Substitutions in a minibinder designed against CopZ

The target was the copper resistance protein CopZ from Sphingomonadaceae, possibly a single domain of it. Its binding site combined a strand surface, including Y46, T74, M80 to M83, H105 and M107, with loops around P37, P101 and I142.

Target sequence: MIRTLNLVVAGLTLALLAGCQPPAQLLVEKAYVQLSPVKDSPSVLYFTVRGGPKDTVLRSISSPSILRLEMHETVEENGMSMMRPLASAPVPTRGKVEFEPGGKHVMVWGVDPGAQKKGSAEFVFSFSTGEKIVADAAIRAIKPGGEAAGGMAH

Starting sequence of the 69-residue binder: MKLSEKTKEYFEEQPEMLNMLMQKFIELGDYDKAIEEVLKKFPISEEEYEYFKEDKESAIKYLEELAKQ

Modelled complex:
């Protein structure tokens, strides 16, 4: 009687809580281009991918503001840090894949001067499961010595 | 004064590492501090690092020349 009614209410409450979890979404976040301080050296794109409801693979990246892009990964080889081409990057469901200094990264050539003046560039991330994610990347310039007010590394 | 051919070839094949080294050199104004920061992200064995230490003064001139461009 009373206990059976409480069980039904508790069961509905539990189901509602389970159903309120946000769905996993495939996302690209924290994207930025570090401009090369060296003439004729490529700049580098970094970002984070958060996996969605199923496994996928980052296959390619493009931008109307960039002439050429290549994915790479830094690995240790014979006691040295070495870059190797990365054809694709697996993204597990609900996983997190970092493209960060010393790891996975994207070499970029020909960053449009207009994008540099604007301070950002748009990138399209294409996945094996058919998704295309558009993200803006901030463009970070090199500030020659003495940027004391902006020196957050201290 | 010139970089050794081994050191030059290594930098030319590692644009991300070279770019970070240049960035840190500009920011810190000190090669030893710059290379220390770079090695946190791009570790090199102690054995291999000894080759780079012999090139230090040439490496500084190399970075200074690149910064003028």
């Amino acid at each position: 009687m009373i206990r059976t009614l409480n069980l039904v209410v508790a069961g509905l409450t539990l189901a509602l809580l389970a159903g309120c979890q946000p769905p996993a979404q495939l996302l690209v976040e924290k994207a930025y281009v570090q401009l090369s301080p060296v003439k004729d050296s490529p700049s580098v794109l970094y970002f984070t991918v958060r996996g969605g409801p199923k496994d996928t693979v980052l296959r390619s990246i493009s931008s109307p503001s960039i002439l050429r892009l290549e994915m790479h990964e830094t690995v240790e080889e014979n006691g040295m840090s070495m870059m190797r081409p990365l054809a694709s990057a697996p993204v597990p469901t609900r996983g997190k894949v970092e493209f960060e200094p010393g790891g996975k990264h994207v070499m970029v050539w020909g960053v449009d001067p207009g994008a540099q003046k604007k301070g950002s560039a748009e990138f399209v991330f294409s996945f094996s499961t058919g998704e295309k994610i558009v993200a803006d990347a901030a463009i970070r310039a090199i500030k020659p010595g003495g940027e004391a007010a902006g020196g957050m590394a201290h | 004064m010139k970089l050794s051919e081994k050191t030059k070839e290594y930098f030319e094949e590692q644009p991300e590492m070279l770019n970070m080294l240049m960035q840190k050199f500009i920011e810190l104004g000190d090669y030893d501090k710059a290379i220390e920061e770079v090695l946190k992200k791009f570790p090199i064995s102690e054995e291999e690092y000894e080759y780079f230490k012999e090139d230090k003064e040439s490496a500084i001139k190399y970075l200074e020349e690149l910064a003028k461009q």

All structures and effects on binding were predicted computationally, and none was measured. Each design was made from, and compared with, the best design so far, called the parent. Residues belong to the binder unless marked as the target's.

Design 1. P15V was predicted to bind much more weakly than the starting design. P15, at the beginning of helix 2, had rested against target P42, M83 and M107, and the variant could not be placed reliably. Proline may both fit this nonpolar patch and set up the helix in a way that branched valine cannot.

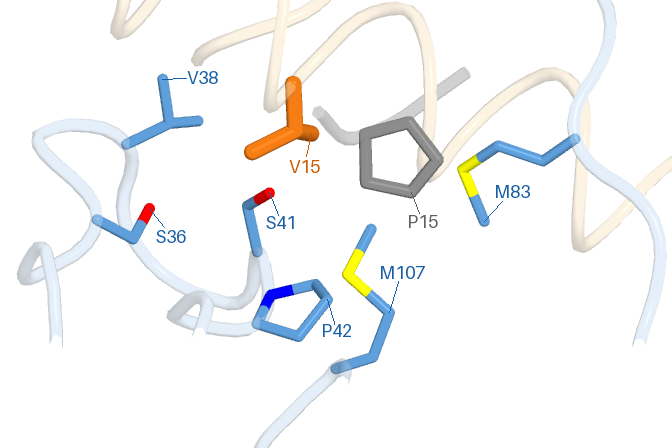
P15V superposed on the parent pose near target P42, M83 and M107, with the old side chain in gray, the new one in orange and target residues in blue. Only one of the repeated predictions is pictured each time, with dashes for its possible hydrogen bonds; the text counts only contacts that most of the models share.

Design 2. E13R+N19R scored far below the parent. E13 in helix 1 had only grazed target M83, whereas N19 in helix 2 had hydrogen-bonded to target S36, S41 and the P42 backbone. No dependable binding mode emerged. A long, charged arginine at the more engaged position 19 was the likelier cause, although it was not tested alone.

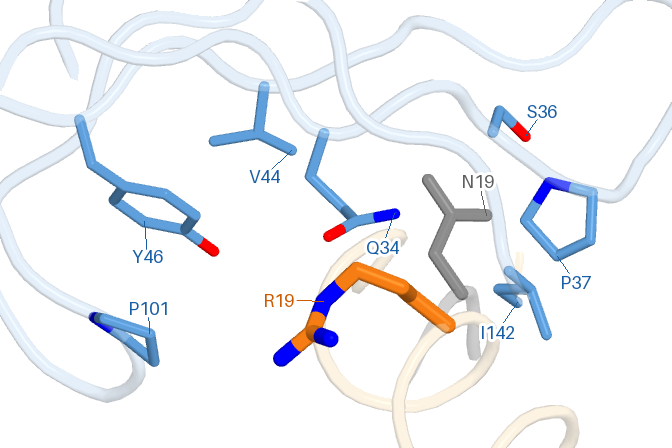
N19R near target Q34, S36, P37 and V44.

Design 3. With Y10K+Q14V+I26W, the modelled interaction became much weaker. Y10 in helix 1 had lain against target M80 and M82, Q14 in the following loop had hydrogen-bonded to the target M83 backbone, and I26 in helix 2 had touched target I142 and P144. The variant's placement was uncertain. Losing an aromatic ring, losing a hydrogen-bonding amide or adding tryptophan's bulk could each have contributed.

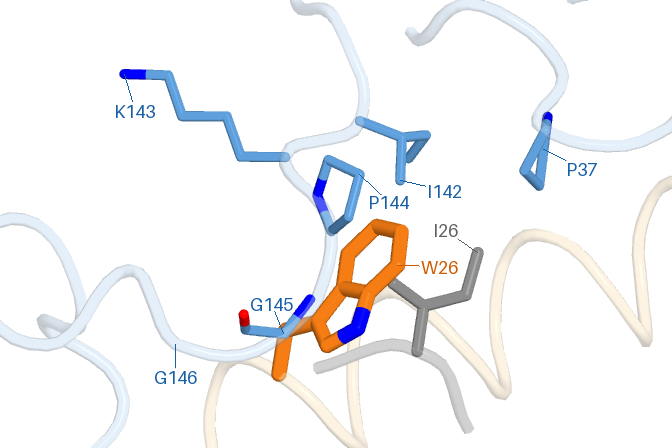
I26W superposed on the parent pose beside target I142, K143 and P144.

Design 4. M20F+L28N, both in helix 2, was predicted to bind more tightly and became the parent. F20 kept the methionine's contact with target P101, and aromatic rings often stack well on proline. Position 28 had no consistent target contact before or after, so F20 was the more plausible, though unproven, contributor. Elsewhere, Q23 gained a hydrogen bond to target Q34 and E16 reached target V44, while N19 lost its hydrogen bond to target S36.

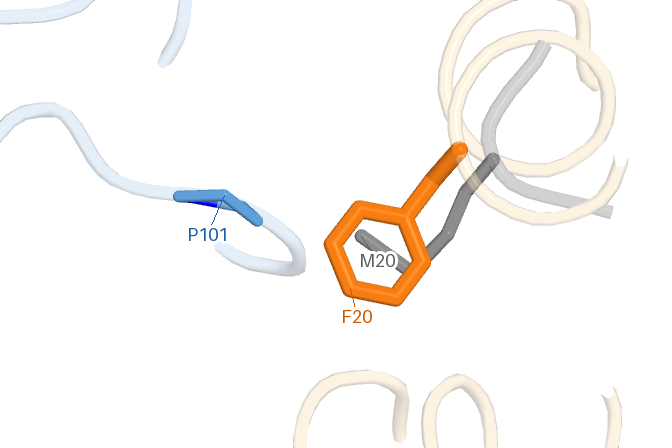
M20F beside target P101.

Design 5. A67L scored above the parent and was carried forward. The alanine in helix 5 had brushed target P37, and the leucine made no persistent target contact in this model, so direct contacts did not explain the gain. An indirect adjustment was possible, since Q14 gained a hydrogen bond to the target S81 backbone and P43 met target V75.

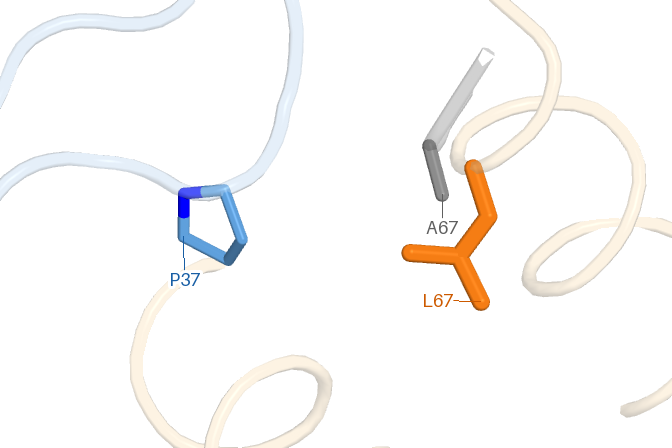
A67L near target P37.

Design 6. Q14N+L18Y+E27R made the modelled interaction much weaker, leaving no reliable complex. Q14 had bonded to the target S81 backbone, which a shorter asparagine might not reach. In helix 2, L18 had leaned on target V38, where tyrosine might be too large, and E27 had only skirted target I142 and G146. These effects could not be separated.

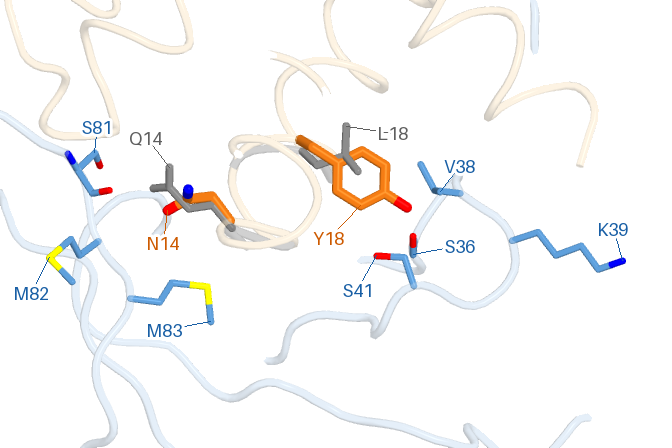
Q14N and L18Y superposed on the parent pose near target V38, S81 and M83.

Design 7. M17Y+I26M, both in helix 2, was predicted to bind far more weakly. M17 had made little contact beyond a light touch on target S81, while I26 had nestled against target P37, I142 and P144. The variant had no well-defined position on the target. Tyrosine may have crowded position 17, or flexible methionine may have fitted the target loops less well than compact isoleucine.

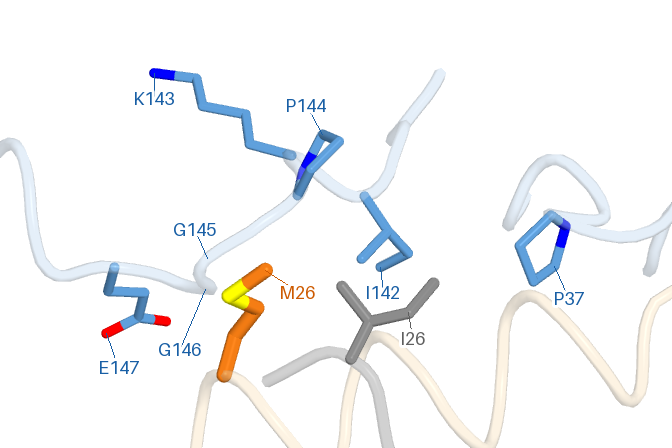
I26M superposed on the parent pose beside target P37, I142 and P144.

Design 8. N19R+L66H scored far below the parent. N19 had contacted target S36 and hydrogen-bonded to the target P42 backbone, and L66 in helix 5 had covered target V38. As in design 2, a variant with R19 could not be docked with confidence. This added to the suspicion against arginine there, although a more polar histidine facing valine might also have been costly.

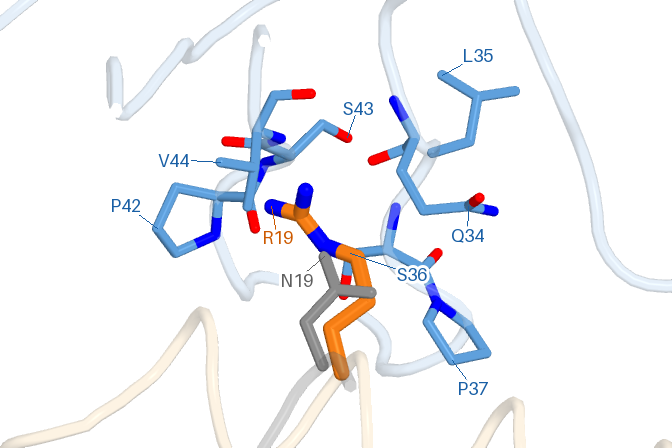
N19R superposed on the parent pose among target S36, P42 and V44.

Design 9. With N19L+L39V, the modelled interaction grew stronger, and both substitutions were kept. L19 gave up the hydrogen bond to the target P42 backbone and packed against target S36 and S43. Position 19 therefore did not require a polar group, and a medium-sized nonpolar one may have filled the space better. Position 39 in helix 3 made no lasting target contact with either side chain, but an effect through the binder's fold could not be excluded.

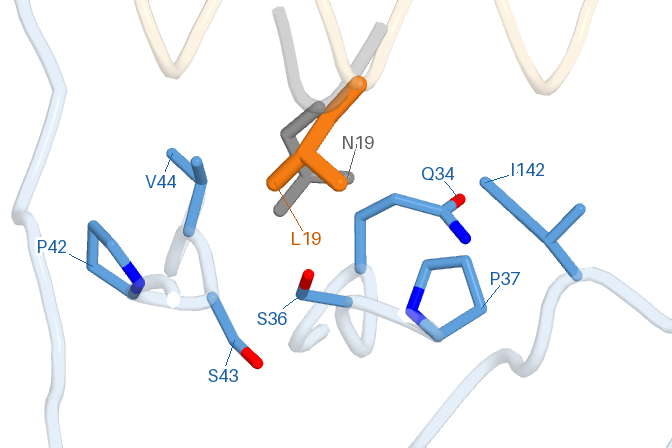
N19L among target S36, P42 and S43.

Design 10. E13K+M17D was predicted to bind much more weakly, and no trustworthy pose was obtained. The parent residues had only skimmed the target, E13 at target M83 and M17 at target S81, so lost contacts explained little. Aspartate favors helices poorly and is costly to bury, which may have disturbed helix 2. The charge reversal at position 13 was another candidate.

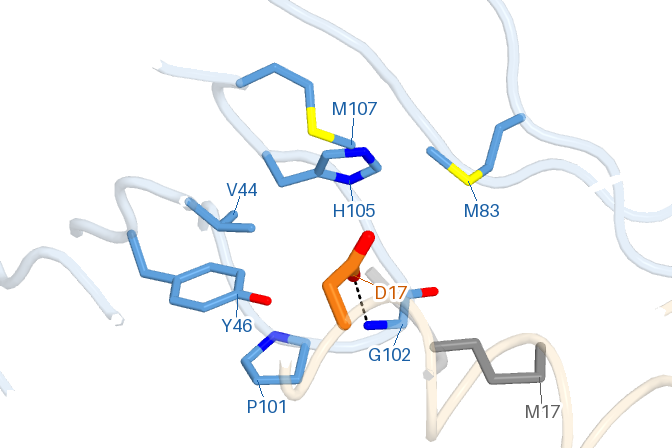
M17D near target Y46, M83, H105 and M107.

Design 11. M17I+M22L+I26V, all in helix 2, scored above the parent and replaced it. I17 remained marginal at target S81, and L22 kept the contact with target P37 but lost that with target V38. V26 packed against target I142, which I26 had only grazed in this parent. L19 also reached target Q34, and Q69 hydrogen-bonded to the target K39 backbone. Compact aliphatic side chains may have let the helix seat better, but no single substitution could be credited.

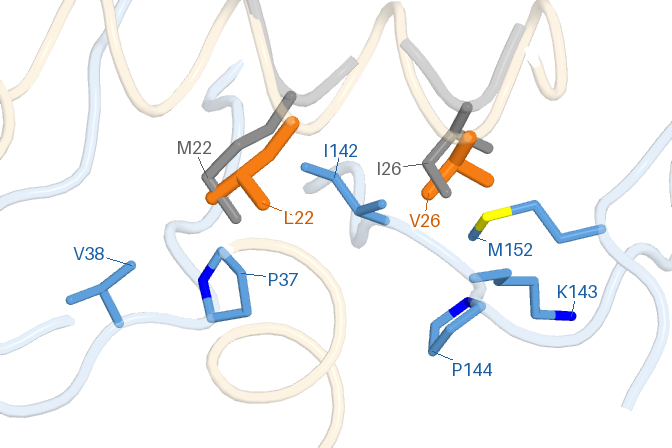
I26V and M22L near target P37, V38 and I142.

Design 12. P43G+I44L weakened the modelled interaction. P43, in the loop after helix 3, had rested on target T74 and formed a backbone hydrogen bond to target S81. Glycine lost both and merely brushed target E76, while position 44 stayed in slight contact with target S81. Because glycine retains the backbone carbonyl, the lost bond suggested that proline's rigidity had held the loop in place.

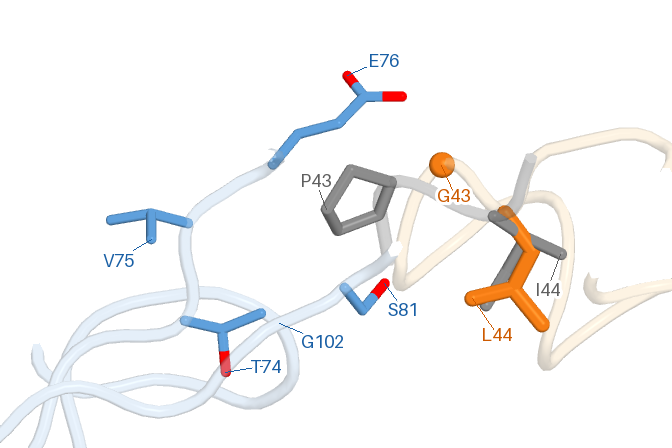
P43G and I44L beside target T74, E76 and S81.

Design 13. E13K+P43G+Y51F was predicted to bind more weakly than the parent. G43 again lost the contacts with target T74 and S81, supporting the inference from design 12. F51 in helix 4 made firmer contact with target M80 than the tyrosine had, and K13 grazed target M83. That a complex was still modelled with K13 pointed toward M17D as the main problem in design 10, although the parents differed.

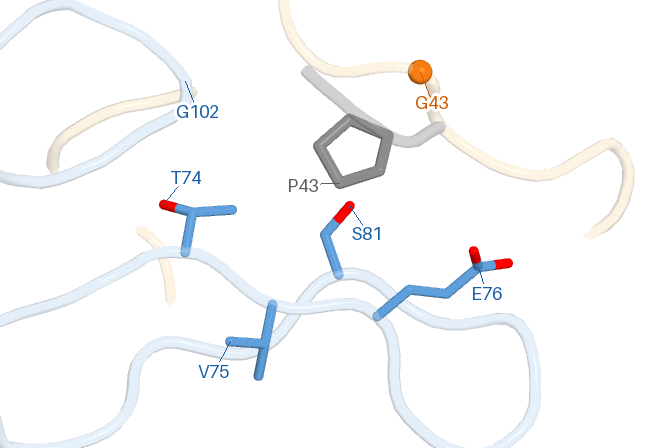
P43G near target T74, V75 and S81.

Design 14. P15A+F25N+F42S scored far below the parent and gave no credible arrangement on the target. P15 had contacted target P42, M83 and M107, and the loop residue F42 had lain over target P101 and G102, so both replacements removed nonpolar surface from the interface. F25 in helix 2 had no regular target contact and may have supported the binder's core. Design 1 had already suggested that replacing P15 could be damaging by itself.

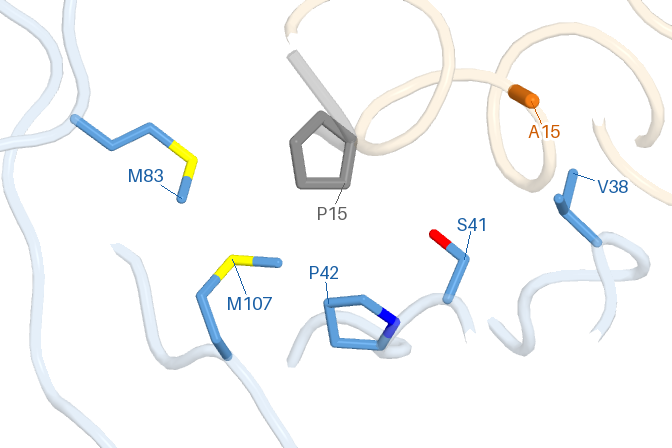
P15A superposed on the parent pose near target P42, M83 and M107.

Design 15. With L19F+L67A, the modelled interaction became far weaker. L19 had fitted against target Q34, L35, S36 and V44. Phenylalanine kept target S36 and V44 but exchanged the others for target P37 and S43, and P15 lost target P42, suggesting that the larger ring displaced helix 2. L67, which in this parent packed against target P37 and P144, gave way to an alanine that only grazed target K143. This reversed the gainful substitution of design 5, so both changes may have mattered.

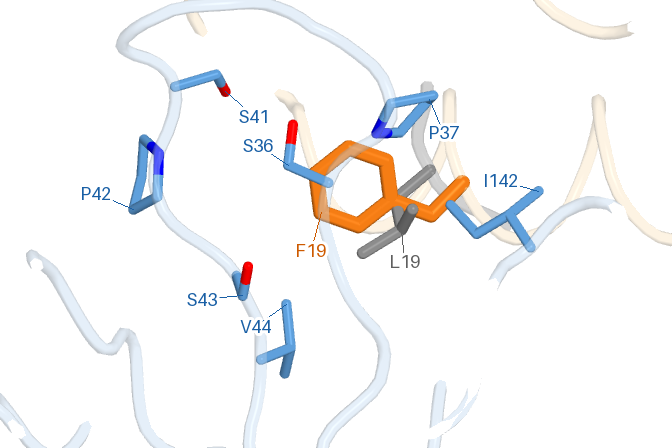
L19F among target S36, P37, S43 and V44.

Design 16. L22N+Q23F, both in helix 2, was predicted to bind much more weakly. L22 had packed against target P37, whereas N22 contacted target I142 instead. F23 kept the glutamine's contact with target I142 and added target Q34, and Q69 lost its hydrogen bond to the target K39 backbone. Losing nonpolar cover over target P37 may have outweighed the added aromatic contact, though neither substitution was isolated.

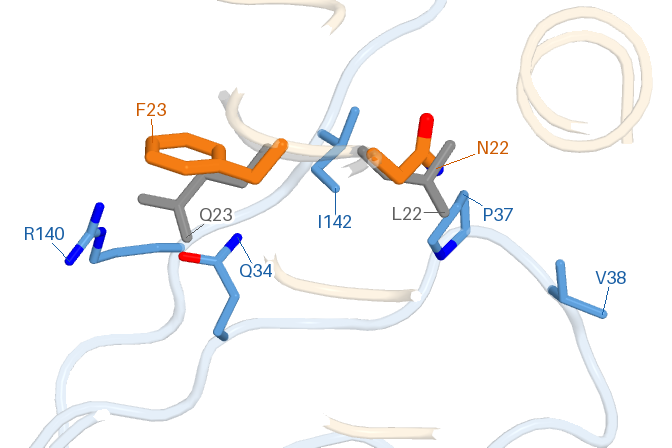
Q23F and L22N near target Q34, P37 and I142.

The best design overall was design 11, which carried M17I+N19L+M20F+M22L+I26V+L28N+L39V+A67L. It scored far above the starting design, and its interface was predicted with confidence.

Final sequence: MKLSEKTKEYFEEQPEILLFLLQKFVENGDYDKAIEEVVKKFPISEEEYEYFKEDKESAIKYLEELLKQ

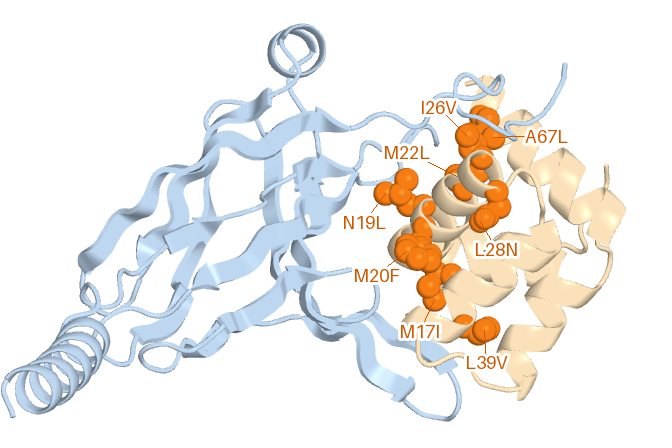
The final complex, with the target in pale blue, the binder in pale orange and side chains that differ from the start as orange spheres.

The predictions favored a binder whose helix 2 presented closely fitting nonpolar side chains: proline at 15 against target P42, M83 and M107, leucine at 19 against target Q34 to S36 and V44, phenylalanine at 20 on target P101, and compact aliphatic residues at 22 and 26 on target P37 and I142. Around this helix, they favored a rigid proline at 43 beside target T74 and S81, and leucine at 67 near target P37 and P144. The final model also retained Y10 on target M80, F42 on target P101 and L66 on target V38. Its polar anchors included Q14 and E48 at target S81, and E16, never varied, which hydrogen-bonded to target Y46, T74 and H105. The predictions disfavored replacing either proline, arginine or phenylalanine at 19, tyrosine or aspartate at 17, tryptophan or methionine at 26, and more polar residues at 22, 42 or 66. Apart from P15V and A67L, these preferences were inferred from substitutions made in combination.